Editing a nanobody against MfnL

The target was MfnL from Streptomyces, possibly a single domain of it: MGPGTLTPTESTLAAIWEDILNVRPVDRGRNFFEAGGDSLLATKAVLQIRRTWSVDLTVRTIIDQPVLKDLAAHIDRMTRTEPTPPPPAA

The starting nanobody (VHH), numbered sequentially along the chain like the target: QVKLEESGGGLVQAGGSLRLSCAASGRTSSLLWMGWFRQTPGKERELVAAIFLLDDKTHYADSVKGRFTISRDNAKSTVYLQMNSLKPEDTAVYYCAAGEDITRPPYWGPGTQVTVSS

The two are predicted to dock like this:
């Protein structure tokens, strides 16, 4: 992925952050809290992320993954569906 | 688990003051916020005030800004809501709530009635 090229998840997430933080542009290396985010704004971001991707993401997730590219990768992992092997028969 | 217990509600005349307290007990170290919601009959609970425990950021509903103050006791898992200049519109059951994610409060107190008479 070249500089300035956002994945689809990164692009959508950047738009969410730009609206919430009132900063533009948000590149893939931007840290939510360094860009002016706080606990209240992180809560607003979580709400929008859940609506956008239907994932069970939490404020703790943003605290642990505050850089755009890392949070987007986390969202991608949460949206990926993998077949679960059936439990063994007794 | 976390248990929340409110106190300090009651009847007060318009323009008066009340102070609500909420004590949290149990596994409180996982909490990232505590706050107050209120509810009148037939309406959804609305957020009144919240304090975020990692950065002490506070949030208030527009209807209470400048009149209500949320604070906490760092030595105990206790939050307070100082309610000044009370109006009849503030009449409600006030619930303490807490959790990790304020958009999904898992812990609620039983509620305390605040009645503001004109």
């Amino acid at each position: 992925m070249g500089p300035g090229t956002l994945t689809p998840t990164e692009s959508t997430l950047a738009a969410i952050w730009e609206d919430i933080l009132n900063v533009r542009p948000v590149d893939r290396g931007r840290n939510f809290f360094e860009a002016g985010g706080d606990s209240l704004l992180a809560t607003k971001a979580v709400l929008q992320i859940r609506r956008t991707w239907s994932v069970d993401l939490t404020v703790r997730t943003i605290i642990d993954q505050p850089v755009l590219k890392d949070l987007a990768a986390h969202i991608d992992r949460m949206t990926r569906t993998e077949p679960t092997p059936p439990p063994p028969a007794a | 688990q976390v248990k929340l217990e409110e106190s300090g509600g009651g009847l007060v005349q318009a323009g008066g003051s009340l102070r609500l307290s909420c004590a949290a007990s149990g596994r409180t170290s996982s909490l990232l916020w505590m706050g107050w919601f209120r509810q009148t009959p037939g309406k959804e609970r609305e957020l009144v005030a919240a304090i975020f425990l990692l950065d002490d950021k506070t949030h208030y509903a527009d209807s209470v800004k400048g009149r209500f103050t949320i604070s906490r006791d760092n030595a105990k898992s206790t939050v307070y809501l100082q309610m000044n200049s009370l109006k009849p519109e503030d009449t409600a059951v006030y619930y303490c709530a807490a959790g990790e994610d304020i958009t999904r409060p898992p812990y609620w107190g039983p509620g305390t009635q605040v009645t503001v008479s004109s």

The structures and outcomes below were all predicted by computation, and no affinity was measured.

1. The first variant put aspartate in place of the nanobody's Ser30 in CDR1 and glutamate in place of Asp101 in CDR3. Neither old residue had a known partner, because the starting design could not be placed reliably on MfnL. The variant was a poorer predicted binder, so the starting design remained the current lead. Adding a negative charge to one loop and lengthening an acidic side chain in another left the placement just as uncertain.

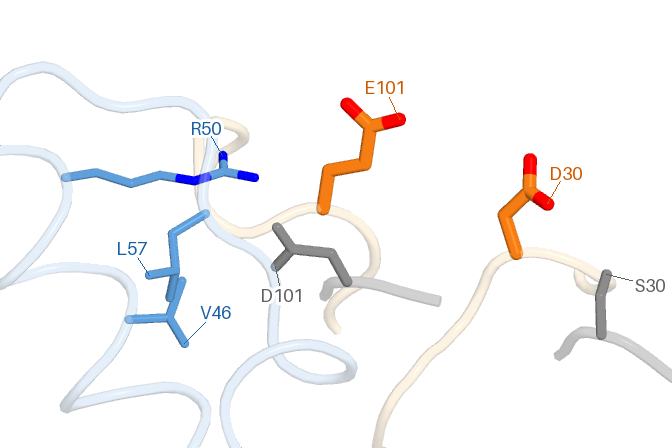
Glutamate for Asp101 and aspartate for Ser30 are shown with the target's Val46, Arg50 and Leu57, with old side chains gray, new ones orange and target residues blue. In every panel, a dashed line is a polar contact in that particular model; the discussion ignores those that don't recur across predictions.

2. Asparagine went in place of Asp55 in the nanobody's CDR2, a residue with no dependable contacts in the starting model. Predicted affinity fell, and the edit was dropped. Asparagine keeps roughly the shape of aspartate but loses the charge and turns one hydrogen-bond acceptor into a donor. With neither design convincingly docked, there was no telling whether that mattered at the interface.

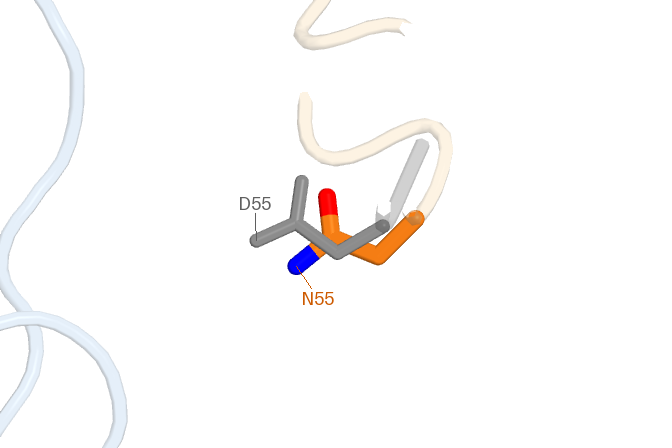
Asparagine for Asp55 is shown with the two designs superposed and no target residue near enough to draw.

3. This variant had phenylalanine in place of Leu32 in CDR1 and glutamine in place of Arg104 in CDR3, two nanobody residues whose partners were unknown. It was predicted to bind worse than the current lead and was set aside. One edit enlarged a hydrophobic side chain and the other removed a positive charge, but no trustworthy complex emerged to separate their effects.

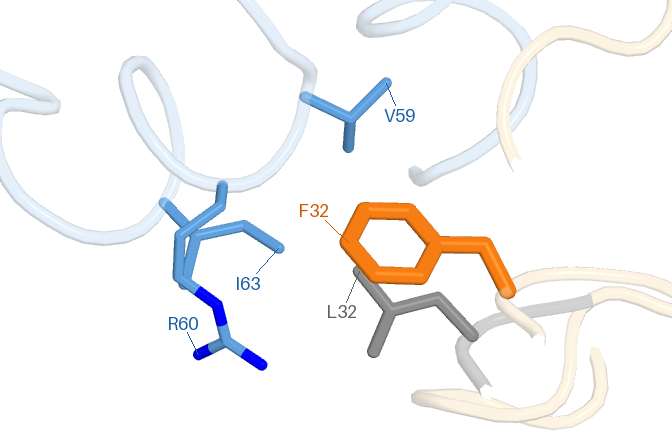
Phenylalanine for Leu32 is shown with the target's Val59, Arg60 and Ile63.

4. Two edits fell in the nanobody's CDR2: histidine in place of Phe52 and methionine in place of Leu54. What the old hydrophobic pair touched was uncertain. The variant was expected to be a weaker binder, and the current lead stood. Histidine is smaller and more polar than phenylalanine, and methionine more flexible than leucine, so the loop may have offered a poorer packing surface, though no reliable structure showed this.

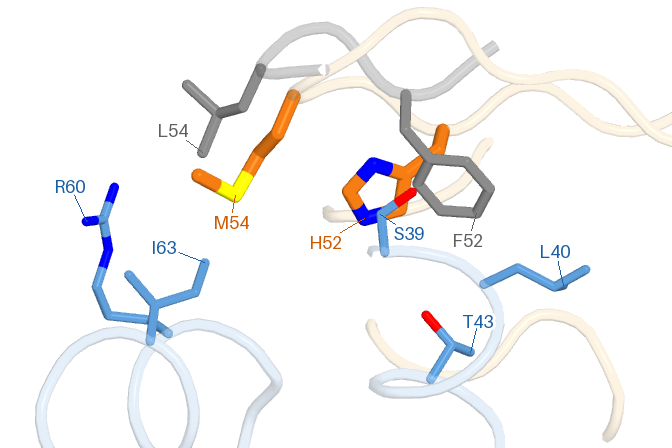
Histidine for Phe52 and methionine for Leu54 are shown with the target's Ser39, Leu40, Thr43, Arg60 and Ile63.

5. Next came tryptophan in place of Leu32 in CDR1, with tyrosine in place of Phe52 in CDR2. Neither original side chain could be assigned a target partner. Together the edits were predicted to destabilize the complex, and both were discarded. Larger aromatic groups can bury more surface when there is room for them, but here they brought no well-defined way of binding.

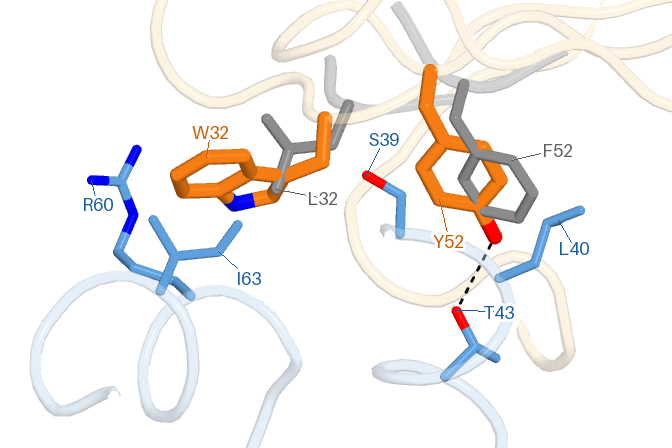
Tyrosine for Phe52 and tryptophan for Leu32 are shown with the target's Ser39, Leu40, Thr43, Arg60 and Ile63.

6. Threonine in place of Arg104 was the only edit, at a CDR3 position whose contacts were unresolved. The result was a poorer predicted binder, so the arginine stayed. A short, neutral side chain gives up both the reach and the charge of arginine. Either loss could have counted, but the variant's position on MfnL was too doubtful to say.

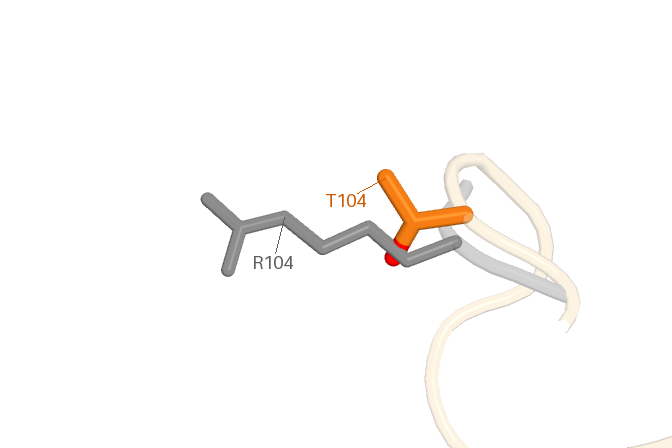
Threonine for Arg104 is shown with the two designs superposed and no target residue within drawing range.

7. Two of the nanobody's basic residues were changed, with histidine in place of Lys57 in CDR2 and glutamate in place of Arg104 in CDR3. Neither had an established contact. Predicted affinity dropped, leaving the current lead unchanged. The edits largely removed one positive charge and reversed another, yet the variant found no clear site on the target, and neither edit could be singled out.

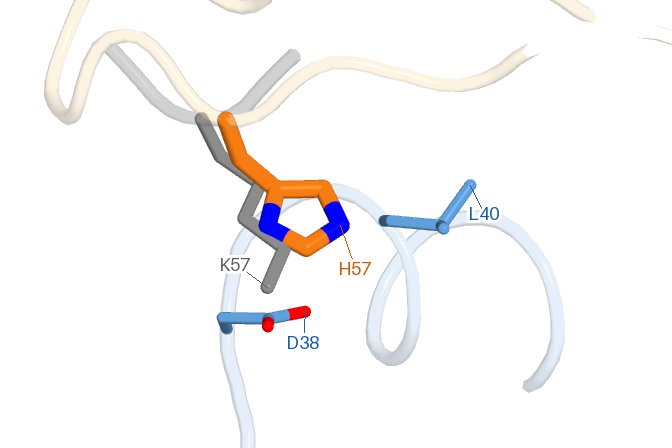
Histidine for Lys57 is shown with the target's Asp38 and Leu40.

8. Glutamate was tried alone in place of Phe52, the CDR2 aromatic whose surroundings on the target were unknown. This variant was expected to be a weaker binder and was not kept. Its docking was also unreliable. A carboxylate is costly to bury without a partner, which would matter if this position faced a nonpolar surface, but the model could not establish that.

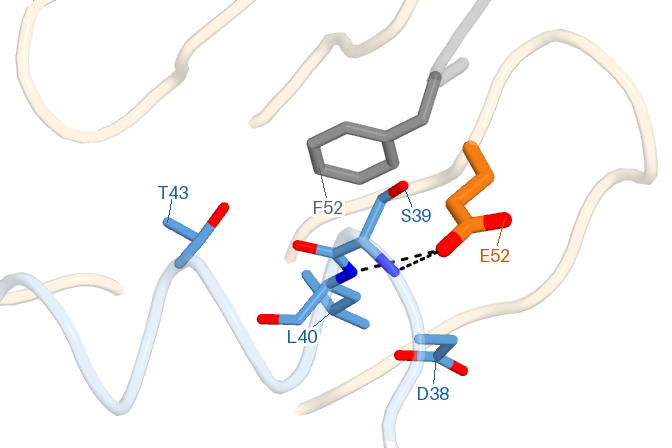
Glutamate for Phe52 is shown with the target's Asp38, Ser39, Leu40 and Thr43.

9. Alanine in place of Leu32 in CDR1 was combined with serine in place of Asp101 in CDR3. No firm contacts were available for either old residue. The nanobody was predicted to bind worse, and the edits were abandoned. Trimming side chains can relieve crowding, but it also removes groups that could grip a target, and the unsettled complex offered no specific explanation.

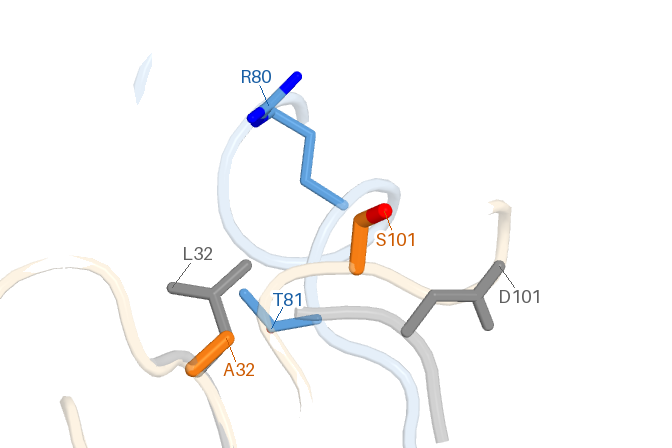
Serine for Asp101 and alanine for Leu32 are shown on superposed designs with the target's Arg80 and Thr81.

10. Neighbouring CDR3 residues, both without identifiable partners, were edited together: glycine in place of Asp101 and threonine in place of Ile102. The pair was predicted to destabilize the complex, so the current lead was retained. No credible arrangement of the two proteins appeared. Glycine may have loosened the loop while threonine reduced its hydrophobic surface, though both ideas rested on general chemistry alone.

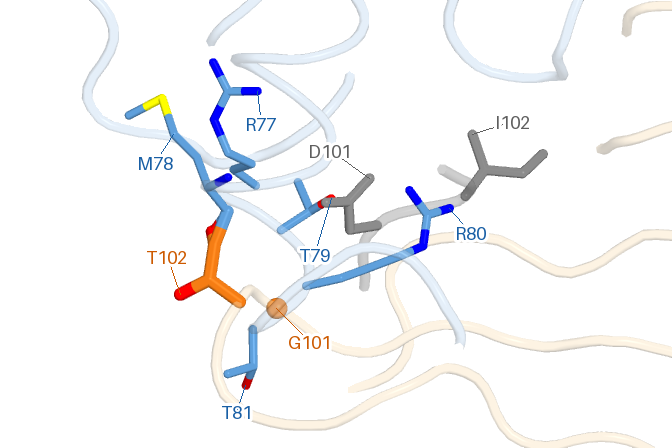
Threonine for Ile102 and glycine for Asp101 are shown on superposed designs with the target's stretch from Arg77 to Thr81.

11. Aspartate in place of Ile102 changed a single CDR3 residue whose role in binding was undefined. Predicted affinity fell, and the starting design was still the current lead. The edit made a run of three acidic residues with the nanobody's Glu100 and Asp101, which might have disturbed the loop. There was no dependable interface against which to check that idea.

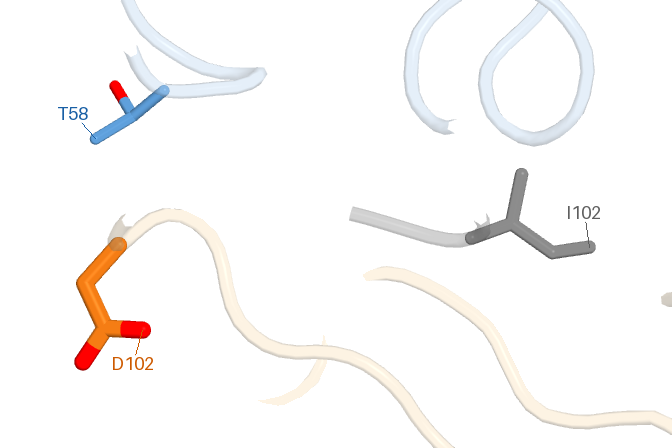
Aspartate for Ile102 is shown with the target's Thr58.

12. This variant carried glutamate in place of Asp101 and alanine in place of Pro106, both in CDR3 and both at positions without known contacts. It was a better predicted binder and became the current lead, with both edits carried forward. The nanobody now had a credible position on MfnL. Its Glu101 formed a salt bridge with the target's Arg50, lay against Thr58 and accepted a hydrogen bond from the backbone of Val59, while Ala106 made no consistent contact. Glutamate's extra carbon plausibly brought the charge within reach of these partners, and losing the proline may have freed the loop. The same glutamate had not sufficed alongside Asp30 in variant 1, however, and neither edit was tested alone.

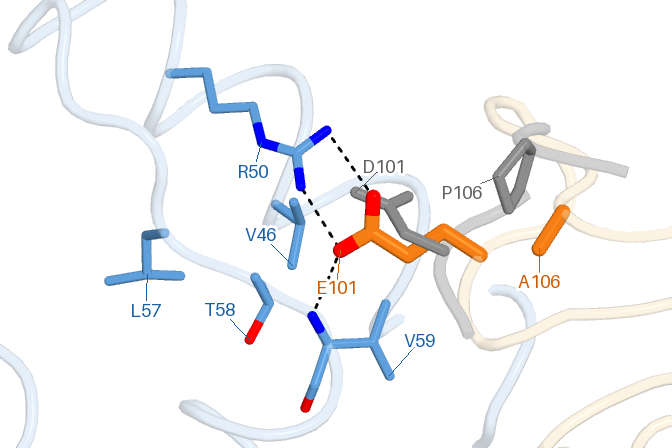
Glutamate for Asp101 and alanine for Pro106 are shown with the target's Val46, Arg50, Leu57, Thr58 and Val59.

13. Valine went in place of Lys57 in the nanobody's CDR2. The lysine had rested against the target's Asp38 and Leu40 and formed a salt bridge with Asp38, a loop residue. The variant was expected to be a stronger binder and took over as the current lead. Val57 kept only the packing against Asp38, so the contacts did not explain the gain. An exposed salt bridge can be worth little once a flexible lysine has been immobilized and partly stripped of water, and the compact, branched valine may have steadied this part of the nanobody.

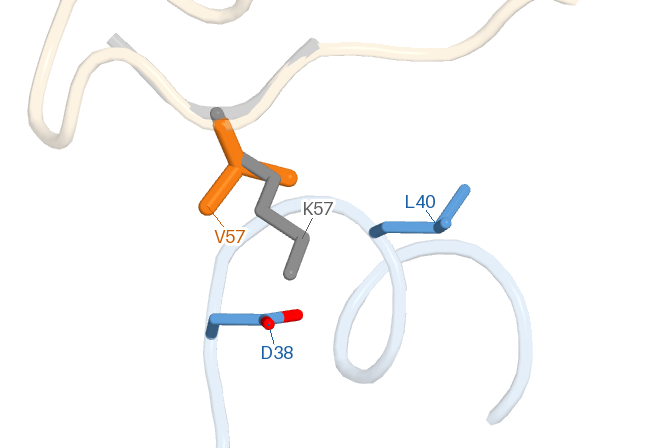
Valine for Lys57 is shown with the target's Asp38 and Leu40.

14. Threonine in place of Asp55 in CDR2 was paired with leucine in place of Glu100 in CDR3. The nanobody's Asp55 had sat against the target's Ser39, hydrogen bonding to both its side chain and its backbone, while Glu100 had formed a salt bridge with the target's Arg60. Predicted affinity fell sharply, and both edits were rejected. The variant could no longer be docked with confidence. Leucine cannot pair with a charge, and threonine is a poor substitute for a carboxylate accepting two hydrogen bonds, so two polar anchors were probably lost at once. Their separate importance remained unknown.

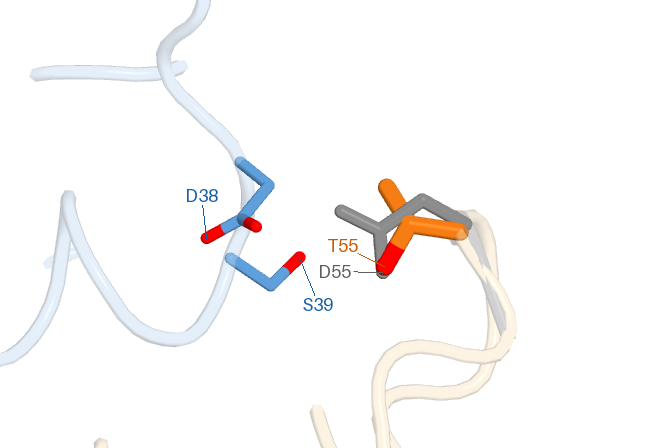
Threonine for Asp55 is shown on superposed designs with the target's Asp38 and Ser39.

15. The edits here were aspartate in place of Ser30 in CDR1 and asparagine in place of Phe52 in CDR2. The nanobody's Ser30 had made a backbone hydrogen bond to the target's Arg60, and Phe52 had covered the target's helical residues Ser39 and Leu40. This variant was predicted to bind far worse, and the current lead was kept. No reliable complex remained. A small polar amide would be unlikely to replace a phenyl ring against leucine, which fitted the results of the other Phe52 edits. Asp30 had also appeared in a poorer predicted binder, variant 1, so it may have shared the blame.

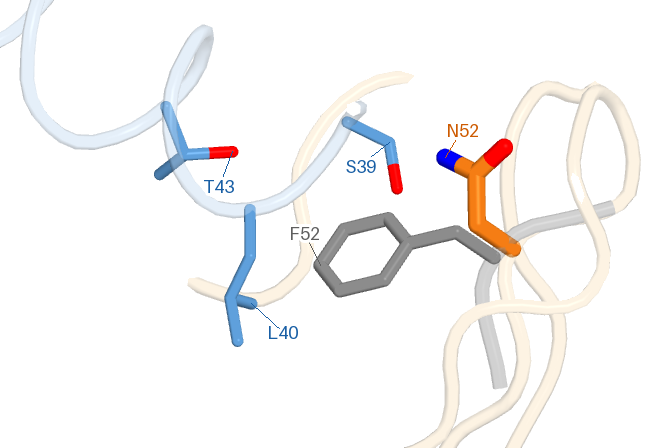
Asparagine for Phe52 is shown with the target's Ser39, Leu40 and Thr43.

16. Tyrosine was put in place of Glu101, the CDR3 residue that formed a salt bridge with the target's Arg50. The edit was predicted to destabilize the complex greatly, so glutamate stayed. With this one change, the model lost its defined placement of the nanobody. A bulky, neutral ring probably could neither match the charge pairing nor fit the same space. Since the shorter aspartate had also gone with uncertain docking, albeit in a different background, the site appeared to favor both negative charge and sufficient reach.

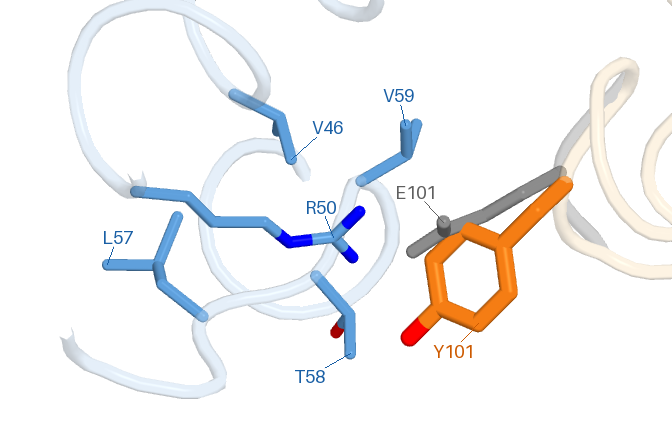
Tyrosine for Glu101 is shown on superposed designs with the target's Val46, Arg50, Leu57, Thr58 and Val59.

17. Phenylalanine in place of Trp33 in CDR1 came with arginine in place of Leu54 in CDR2. The nanobody's tryptophan had no persistent contact with MfnL, and its leucine leaned on the target's Ile63. Predicted affinity rose, and the variant became the current lead with both edits. The nanobody's Phe33 likewise made no lasting contact, and Arg54 still met Ile63, so the contacts gave no clear reason. Arginine's hydrocarbon stem may have stood in for leucine while its charged tip stayed in water, or the smaller ring at position 33 may have helped the loops settle. Neither edit could be credited alone.

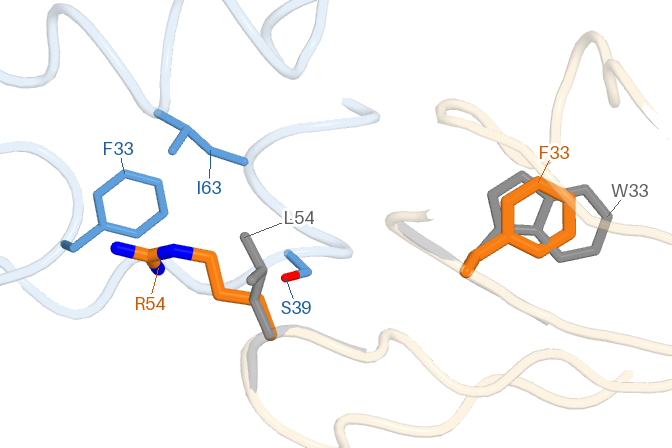
Arginine for Leu54 and phenylalanine for Trp33 are shown with the target's Phe33, Ser39 and Ile63.

18. This variant had valine in place of Arg54 in CDR2 and tryptophan in place of Thr103 in CDR3. The old residues had packed against the target's Ile63 and Leu47, respectively, both in helices. It was expected to be a much weaker binder and was discarded. Val54 only grazed the target's Ser39 and Ile63, and Trp103 only brushed Thr43 and Leu47. The nanobody's Glu101 also lost its packing and its backbone hydrogen bond with the target's Val59. Valine may have been too short, and tryptophan bulky enough to push CDR3 out of position, although the two effects were not separated.

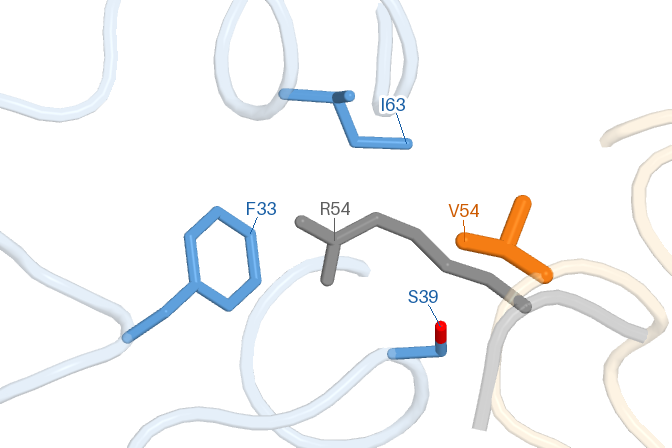
Valine for Arg54 is shown with the target's Phe33, Ser39 and Ile63.

19. Histidine went in place of Arg104 in CDR3. The arginine had formed a salt bridge with the target's loop residue Asp56, while also lying close to the like charge of the target's Arg50. The variant was a poorer predicted binder, so the current lead held. His104 made no sustained contact with MfnL. Shorter and mostly neutral, it presumably eased the repulsion but gave up a more valuable salt bridge. That reading agreed with the earlier variants carrying glutamine, threonine or glutamate here, though those lacked reliable structures.

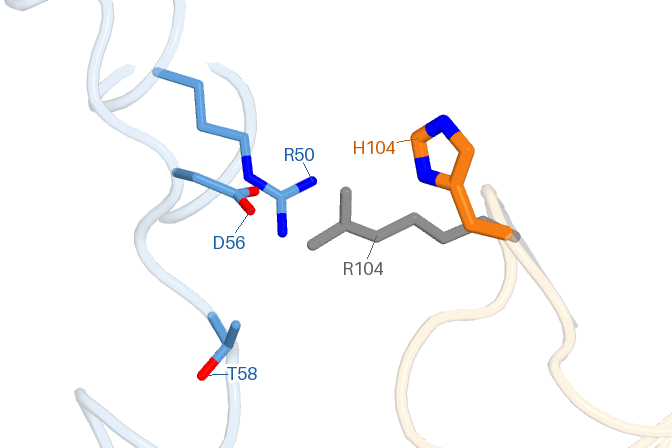
Histidine for Arg104 is shown with the target's Arg50, Asp56 and Thr58.

The best design overall was variant 17, which differed from the start by phenylalanine in place of Trp33, arginine in place of Leu54, valine in place of Lys57, glutamate in place of Asp101 and alanine in place of Pro106. It was a far better predicted binder than the starting nanobody, though its modelled interface was only moderately confident.

Its sequence was: QVKLEESGGGLVQAGGSLRLSCAASGRTSSLLFMGWFRQTPGKERELVAAIFLRDDVTHYADSVKGRFTISRDNAKSTVYLQMNSLKPEDTAVYYCAAGEEITRPAYWGPGTQVTVSS

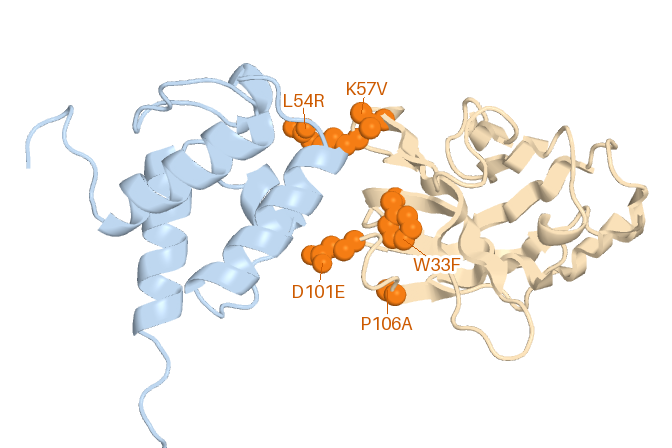
The whole final complex is shown with MfnL pale blue, the nanobody pale orange and the side chains that differ from the start as orange spheres.

Against this largely helical face of MfnL, the predictions favored a nanobody with well-placed charges in CDR3. The clearest preference was for Glu101, which paired with the target's Arg50 and reached the backbone of Val59. The nanobody's Arg104 paired with the target's Asp56, and its Glu100 with the target's Arg60, which also took a hydrogen bond involving the backbone of the nanobody's Ser30. In CDR2, a carboxylate at position 55 suited the target's Ser39.

Around those polar anchors, the models favored close packing: an aromatic ring at nanobody position 52 on the target's Ser39 and Leu40, with the nanobody's His59 also on Leu40; leucine at 32 on the target's Arg60 and Ile63; a side chain at 54 long enough to reach Ile63; and a modest one at 103 on Leu47. At position 57, valine was preferred to lysine despite the lost salt bridge. The predictions argued against tyrosine at 101, giving up the arginine at 104 and putting polar residues at 52. On the less direct evidence of paired edits, they also argued against removing the acids at 55 and 100, and against combining a short residue at 54 with a bulky one at 103.